# Mutating a minibinder against a putative anti-sigma factor

The target is a putative anti-sigma regulatory factor, a serine/threonine protein kinase from Oleidesulfovibrio.

Target sequence: MKQQPVKFTFCTRAEAQACRALVKGIVQVVSQWIVRQQLLDDLDLLLTEACANAVRHAYPPDSPGCVEIAVKLLPGKAVVCSISDWGEGFRQCPLDLQKPIPLCPPEAESGRGLYIISNLVDKFAILQKDNKNTLRVTINLAGR

Starting binder sequence: PNENSLRLRLILEDGDEKKEFFVKFEGGENPELAKQIVKSFVEFFLKLAKKNFNKFKVKLFDDNDKERIEVSLKYKE

Folding the sequences together gives this model.
């Protein structure tokens, strides 16, 4: 009997404390299908860094918008996460992550987050559509 | 929306501090899985609220984005 794909979407305000709580909640939910602690730790770190990019760069500090995290779990195959915001911050980052990203300049904090994320995942893409910026990452579960 | 999606809003409050979390589950043909995931998510935030906040609300929404059910819990004060 094959396991069914699982998809869920979460949203909170782009604030550090709310995003951290959301990420911990997501990791706890995902732990029902992913038992390897290293993968859970990698997921925690990547979601934390992706949310931090939105918190620091997507919105004016006095009027933060939302961060959306969509998780699609393909048991035994892959986890695909899409972290989205509706700000303008992602236009400054590299777009092609089929290769390791070079370290971004020190003053580009969002670039350091993308570098960390690119080293944790098997696939990485930045998408922009309808004023929505999305970072999509894939972690293969097979052989890990 | 569709009948296989489950949507809720979690609200954690402590005085003037308020954090809100929105969840949408698209379970396709498996409503029991949707309930399990929502329950796990709510349980996590209930534990967080007991530790760090004095009020926890869960709101459930129907297919027309109208609030159907609200549960409120208070822990301190």
């Amino acid at each position: 009997m094959k396991q069914q794909p699982v998809k869920f979407t979460f949203c909170t305000r782009a604030e550090a404390q709310a995003c951290r709580a959301l990420v911990k909640g997501i990791v706890q939910v995902v732990s029902q299908w992913i038992v390897r602690q290293q993968l859970l730790d990698d997921l925690d770190l990547l979601l934390t860094e992706a949310c931090a990019n939105a918190v620091r760069h997507a919105y004016p500090p006095d009027s933060p918008g939302c961060v959306e995290i969509a998780v699609k779990l393909l048991p035994g195959k892959a986890v695909v996460c899409s972290i989205s915001d509706w700000g303008e911050g992602f236009r400054q980052c590299p777009l092609d992550l089929q290769k390791p990203i070079p370290l971004c300049p020190p003053e580009a904090e969002s670039g350091r987050g993308l570098y960390i994320i690119s080293n944790l995942v098997d696939k990485f893409a930045i998408l922009q559509k309808d004023n929505k910026n999305t970072l999509r990452v894939t972690i293969n579960l097979a052989g890990r | 929306p569709n009948e296989n999606s489950l949507r809720l809003r979690l609200i954690l409050e402590d005085g003037d501090e308020k954090k809100e979390f929105f969840v949408k589950f698209e379970g396709g043909e498996n409503p029991e899985l949707a309930k399990q995931i929502v329950k796990s998510f709510v349980e996590f935030f209930l534990k967080l609220a007991k530790k760090n906040f004095n009020k926890f609300k869960v709101k459930l929404f129907d297919d027309n984005d109208k609030e159907r059910i609200e549960v409120s819990l208070k822990y301190k004060e």

All structures and outcomes here are computed predictions, with no affinity measurements behind them.

## E17L, F41W, F44R

Q: How does the starting binder fare with E17L in its second strand and F41W and F44R in its helix?

A: It ranks far lower, so the start remains the baseline. The mutant cannot be placed reliably on the target. Binder F41 normally sits against target F10, L22, G25 and V29, with F44 over target K24, G25 and Q28. Extra bulk or charge may suit this largely nonpolar surface poorly.

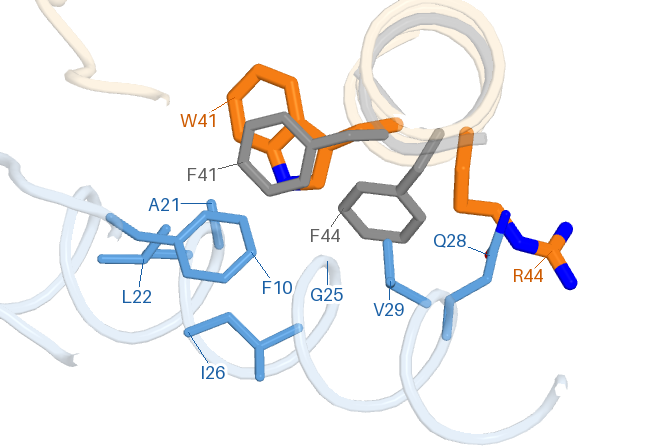
F41W and F44R overlaid on the baseline pose, with old side chains gray, new ones orange and target residues, including F10, G25 and Q28, blue. The close-ups each come from a single predicted structure, whose polar contacts are dashed; the text follows the consensus of the predictions, so the two can differ.

## I37L, F41I, F44L

Q: What do the aliphatic helix mutations I37L, F41I and F44L do?

A: The mutant underperforms in silico. Binder I41 keeps only target V29 from the ring's partners, and L37 exchanges target V6 and V29 for Q32, while L44 preserves its predecessor's contacts. Binder E26 also loses its salt bridge to target K7. These losses may add up.

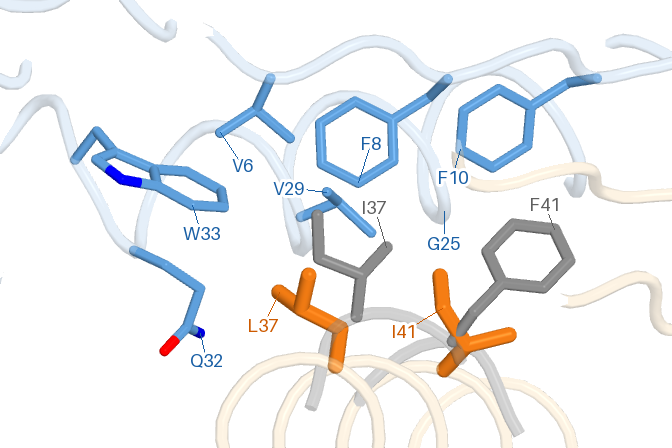
I37L and F41I near target F8, F10, V29 and W33.

## S40T, F44T, L48N

Q: What happens when S40T, F44T and L48N make the helix more polar?

A: The ranking is about the same, and the baseline stays. Binder T40 keeps the hydrogen bond to target Q32 and adds packing against Q28 and V29, while the shorter T44 no longer reaches target K24. The pose shifts and the strand's hydrogen bonds rearrange, so gains may offset losses.

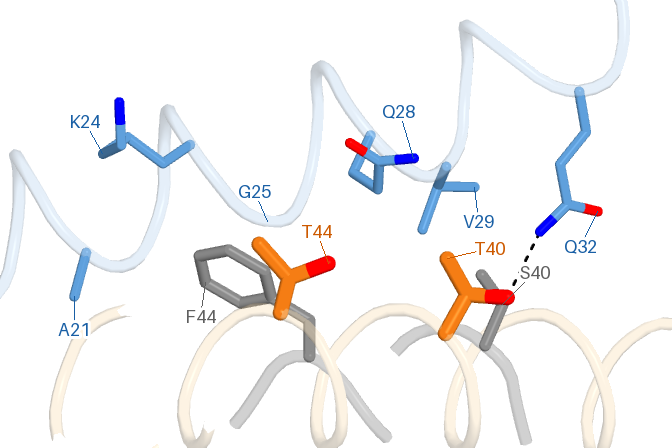
F44T and S40T beside target G25, Q28, V29 and Q32.

## K19S, F21Y, L33Y

Q: How do K19S and F21Y in the second strand combine with L33Y in the helix?

A: Together they rank lower. Both tyrosines retain the earlier packing, and binder Y21 adds a hydrogen bond to the backbone of target A18. However, S19 gives up the salt bridge to target E15, and polar links to target K7 and Q32 disappear, perhaps outweighing the new bond.

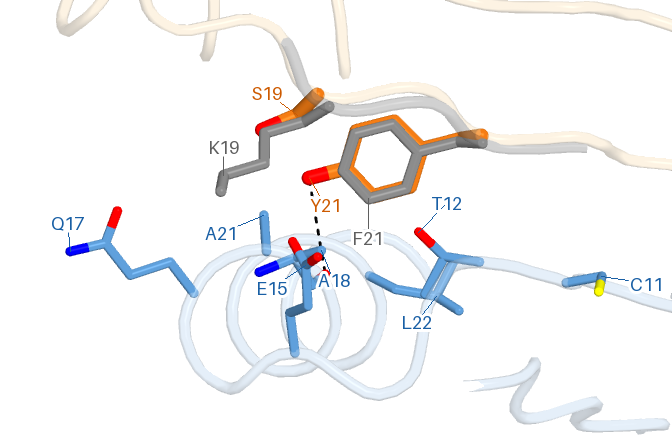
F21Y and K19S with target T12, E15, A18 and L22.

## K19D, F22Q, K24F

Q: What follows from K19D, F22Q and K24F, all in the second strand?

A: The mutant falls far below the baseline, with no dependable binding geometry. Aspartate puts a negative charge where binder K19 pairs with target E15, which could cause repulsion. Binder positions 22 and 24 normally make backbone bonds to target C11 and T9; the effect of their new side chains is unclear.

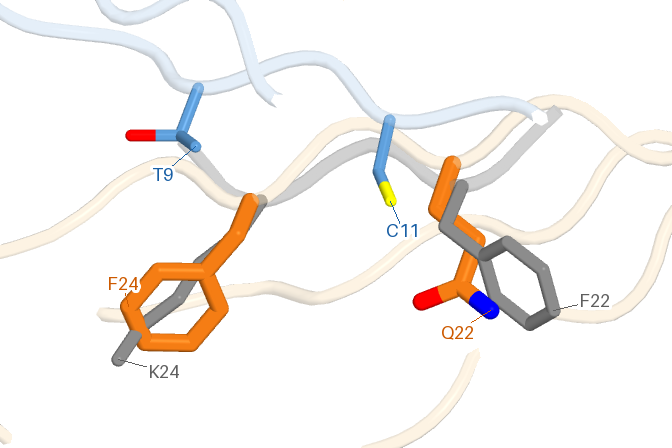
F22Q and K24F opposite target T9 and C11.

## E20L, F25H, L48V

Q: Where do the strand mutations E20L and F25H, plus L48V in the helix, leave the design?

A: Far lower in the ranking, with its placement uncertain. In the baseline, binder E20 has a backbone hydrogen bond to target T12, and F25 rests against target V6 and F8. The more polar histidine may suit that patch poorly, though its effect is not isolated.

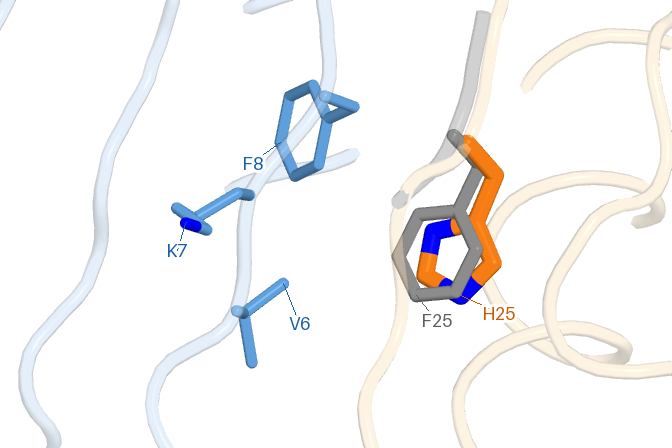
F25H beside target V6, K7 and F8.

## F21L, E26Y, F44M

Q: What about F21L and E26Y in the strand, with F44M in the helix?

A: This mutant underperforms heavily in silico and yields no trustworthy complex. It removes binder F21's ring from target T12, A18, A21 and L22, the charge that pairs with target K7, and the ring over target G25. Any of these could matter.

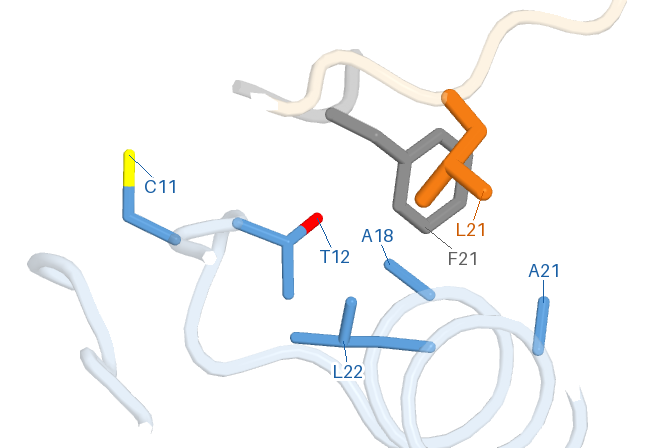
F21L among target T12, A18, A21 and L22.

## K19F, F22D, F25A

Q: How does the design respond to K19F, F22D and F25A along the strand?

A: It ranks higher and becomes the baseline. Binder F19 trades the salt bridge to target E15 for packing against Q17 and A18. D22 preserves the backbone pairing with target C11, which needs no ring. A25 only grazes target K7 and F8, but binder F41 now reaches target F8, and F45 reaches target F10. The smaller alanine may let the helix settle against the target's strand.

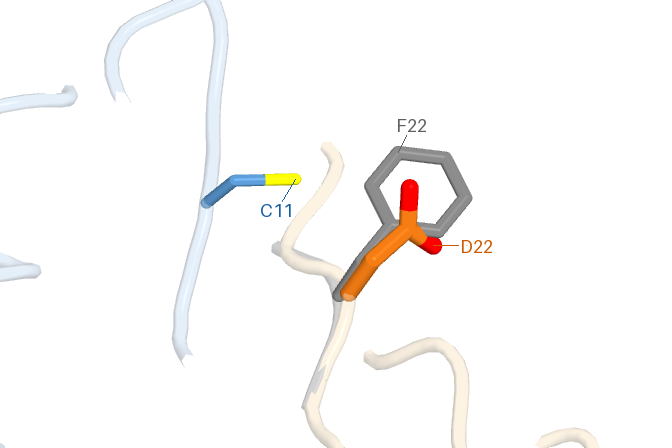
F22D next to target C11.

## E3L, E17K, A49F

Q: What comes of E3L in a loop, E17K in the strand and A49F in the helix?

A: The result ranks below the new baseline. Binder positions 3 and 17 make no lasting target contact before or after. F49 gains target A21, yet F41 loses target F8 and F45 loses target F10, suggesting that a peripheral contact comes at the expense of central ones.

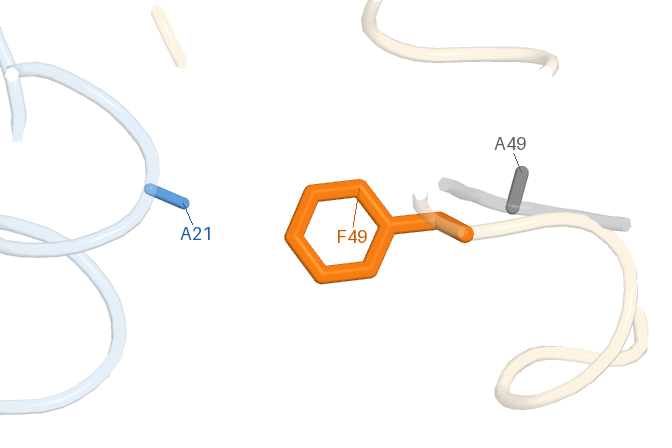
A49F next to target A21.

## K24R, E26S, F44M

Q: How do K24R and E26S in the strand fare alongside F44M in the helix?

A: They rank far lower, and no reliable pose emerges. Arginine conserves the charge of binder K24, whose backbone pairs with target T9, but serine cannot reproduce E26's salt bridge to target K7. Methionine also replaces the ring over target G25. Either loss could contribute.

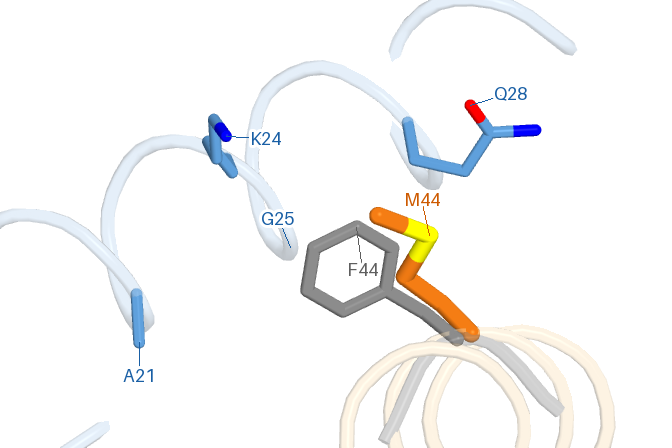
F44M near target A21, K24, G25 and Q28.

## E20N, G27K, F41I

Q: What is the effect of E20N in the strand, G27K in the following loop and F41I in the helix?

A: The mutant roughly ties with the baseline and is not kept. Binder N20 retains the backbone bond to target T12, and K27 makes no stable contact. I41 holds target F10 and V29 but loses F8, G25 and I26. New packing of binder Q36 against target Q32, and I37 against target V29, may compensate.

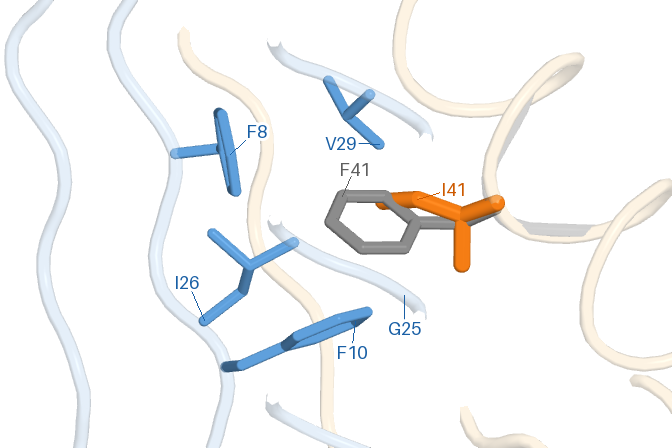
F41I among target F8, F10, G25, I26 and V29.

## E20M, D22N, V23T

Q: Do the strand mutations E20M, D22N and V23T change the ranking?

A: Yes, the mutant ranks lower. The mutated positions keep their contacts with target T12, C11 and F10, so these do not explain the drop. Binder F41 and F45 lose target F8 and F10 respectively; a polar threonine beside target F10 might disturb that hydrophobic cluster.

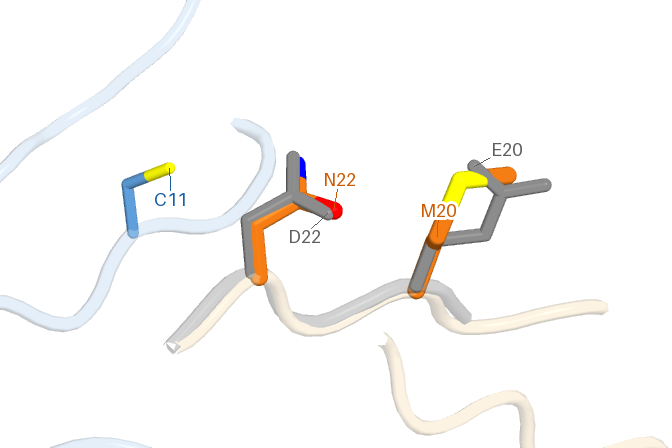
D22N and E20M with target C11.

## E26Y, I37W, F41W

Q: What do larger aromatics do, with E26Y in the strand and I37W and F41W in the helix?

A: They underperform by a wide margin in silico. Binder W37 adds target V29 and W33, W41 exchanges target F8 for L22, and Y26 gains target F8 but forfeits the K7 salt bridge. Meanwhile, binder L33 and Q36 lose target W33, and F45 loses target F10. The bulky rings may displace their neighbors.

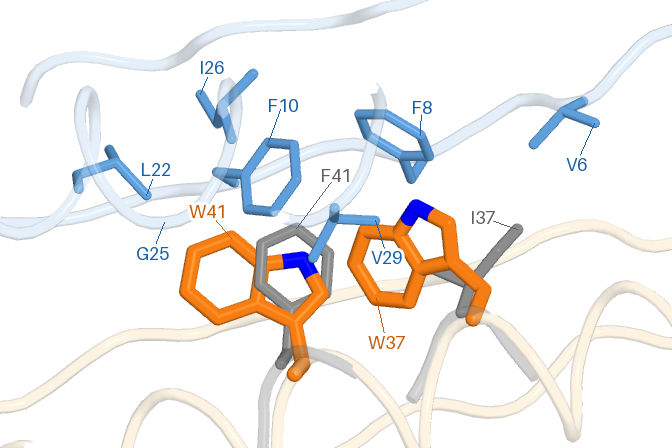
F41W and I37W against target V6, F8, F10 and V29.

## D22W, G27S, I37V

Q: How does a mutant with D22W in the strand, G27S in the loop and I37V in the helix compare?

A: It ranks lower. Binder W22 keeps the backbone pairing with target C11 but not the packing, and V37 moves from target V6 toward V29 and W33. The salt bridge to target K7 and binder F41's contact with target F8 both vanish, which may explain the decline.

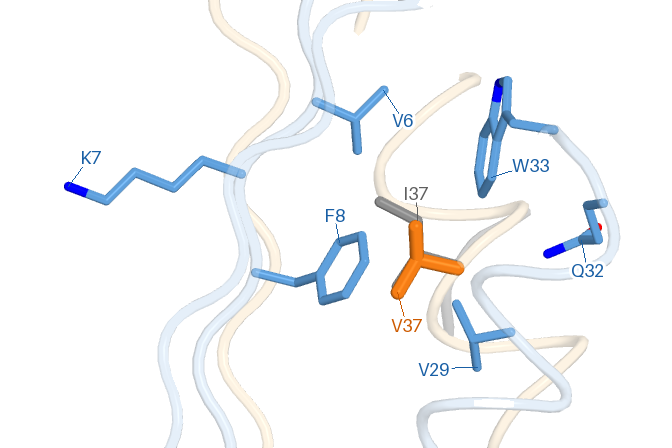
I37V near target V6, F8, V29 and W33.

## V23M, E29K, S40L

Q: What results from V23M in the strand, E29K in the loop and S40L in the helix?

A: The mutant outperforms the baseline in silico and replaces it. Binder L40 gives up serine's hydrogen bond to target Q32 and lies against V29, Q32 and W33, plausibly burying more nonpolar surface. M23 still meets target F10. K29 loses a salt bridge to target K2 but keeps the backbone bond to target Q4, which binder N30 now touches too. No mutation can be credited alone.

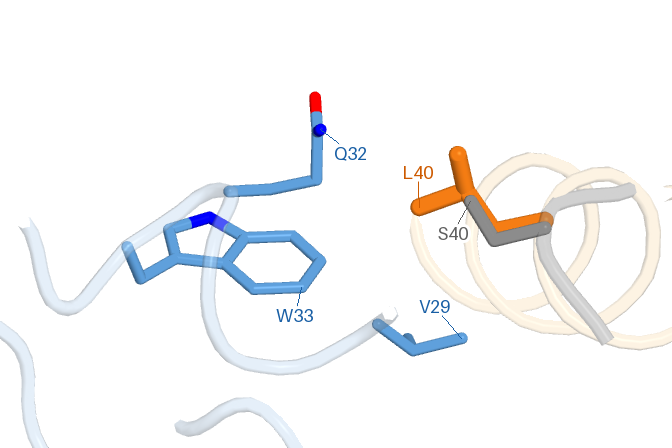
S40L beside target V29, Q32 and W33.

## E17K, I37N, S72L

Q: Where do E17K and S72L, in the second and fourth strands, rank with I37N in the helix?

A: Far below the new baseline. Neither K17 nor L72 engages the target. Binder N37 touches target F8 and W33 instead of V6 and F8, and the salt bridge to target K7 is lost. Burying a polar amide among aromatic rings is a likely cost.

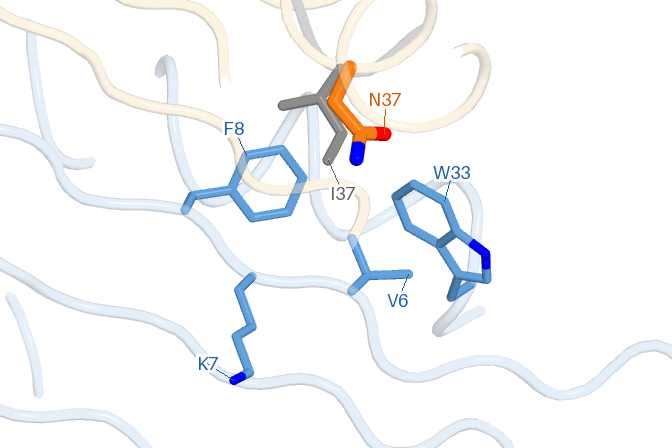
I37N with target V6, K7, F8 and W33.

## L12V, F45V, L48E

Q: What happens with L12V in the first strand and F45V and L48E in the helix?

A: The ranking hardly moves, and the baseline stands. None of the new side chains holds a target contact, so binder F45's packing against target F10 and L22 is gone. That ring appears dispensable here, perhaps because the binder's strand gains packing against target T9, C11 and A21.

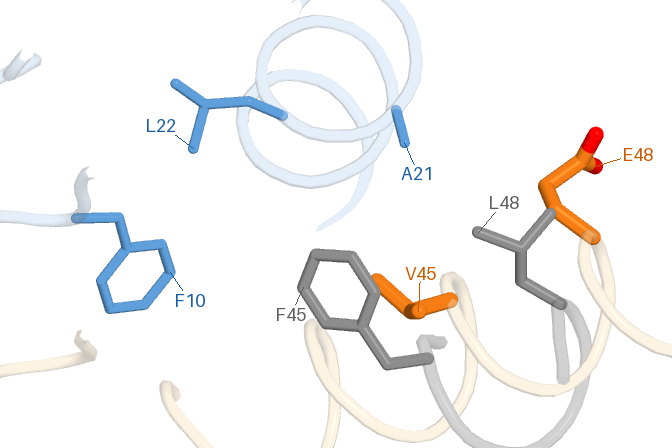
F45V and L48E near target F10, A21 and L22.

## D22G, N30L, F41L

Q: How do D22G in the strand, N30L in the loop and F41L in the helix perform?

A: They underperform sharply in silico. Binder L41 keeps target G25 and V29 but loses F8, F10 and I26. L30 lets go of target Q4, and the salt bridge to target K7 breaks. G22 still pairs with target C11, though glycine may loosen the strand. Since isoleucine at 41 is tolerated in another combination, losing the ring may be only part of the cause.

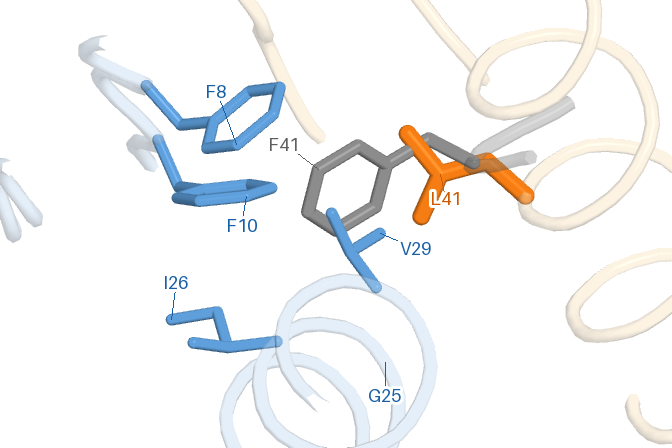
F41L among target F8, F10, G25, I26 and V29.

## K29M, Q36D, F44M

Q: What does K29M in the loop do together with Q36D and F44M in the helix?

A: The mutant ranks far lower. Binder M29 loses the backbone bond to target Q4, and D36 loses glutamine's contact with target W33, possibly loosening that end of the interface. M44 still covers target K24, G25 and Q28, so its contacts reveal no penalty.

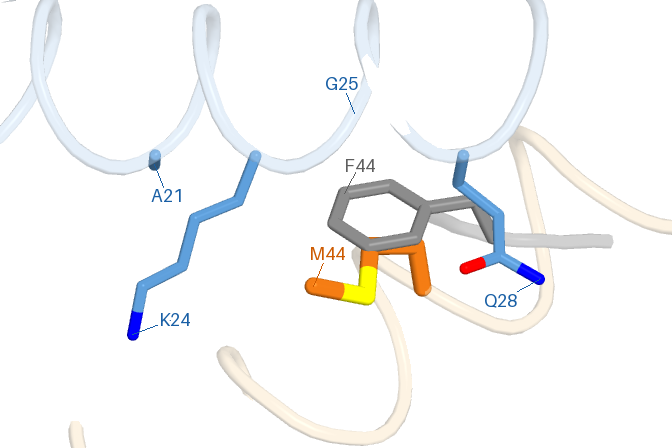
F44M beside target K24, G25 and Q28.

## The final design

The best design carries K19F, F22D, V23M, F25A, E29K and S40L. It ranks far higher than the start, and its interface is predicted with confidence.

Final sequence: PNENSLRLRLILEDGDEKFEFDMKAEGGKNPELAKQIVKLFVEFFLKLAKKNFNKFKVKLFDDNDKERIEVSLKYKE

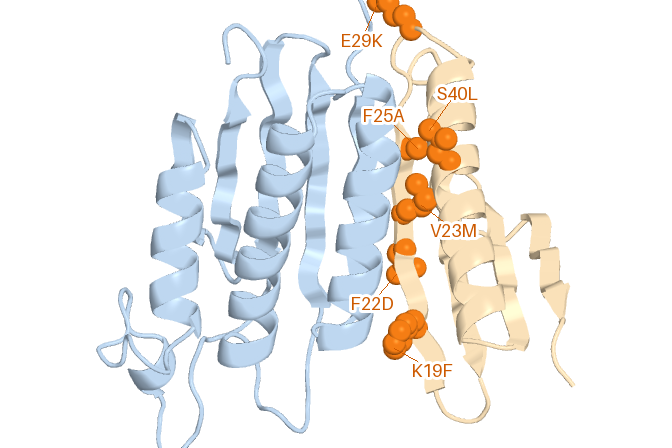
The whole final complex, with the target pale blue, the binder pale orange and side chains that differ from the start as orange spheres.

## What this target wants from a binder

The predictions favor a strand that pairs with the target's strand, backed by a hydrophobic helix face. Binder positions 20, 22, 24 and 26 make backbone hydrogen bonds to target T12, C11, T9 and K7. Glutamate is favored at 26: every mutant that replaces it or loses its salt bridge ranks lower. Nonpolar F19, F21 and M23 together cover target F10, A18 and L22, while alanine suffices at 25.

On the binder's helix, the favored set is I37 against target V6 and F8, L40 against target V29 and W33, and F41 spanning the target's strand and helix. Binder F44 covers target G25, although threonine is tolerated in one combination. At the rim, binder Q36 meets target W33, and K29 and N30 hold target Q4.

The predictions argue against tryptophan at binder positions 37 and 41, polar residues at 23 and 37, glycine at 22 and methionine at 44. Each caution is an inference, because these mutations always come with others.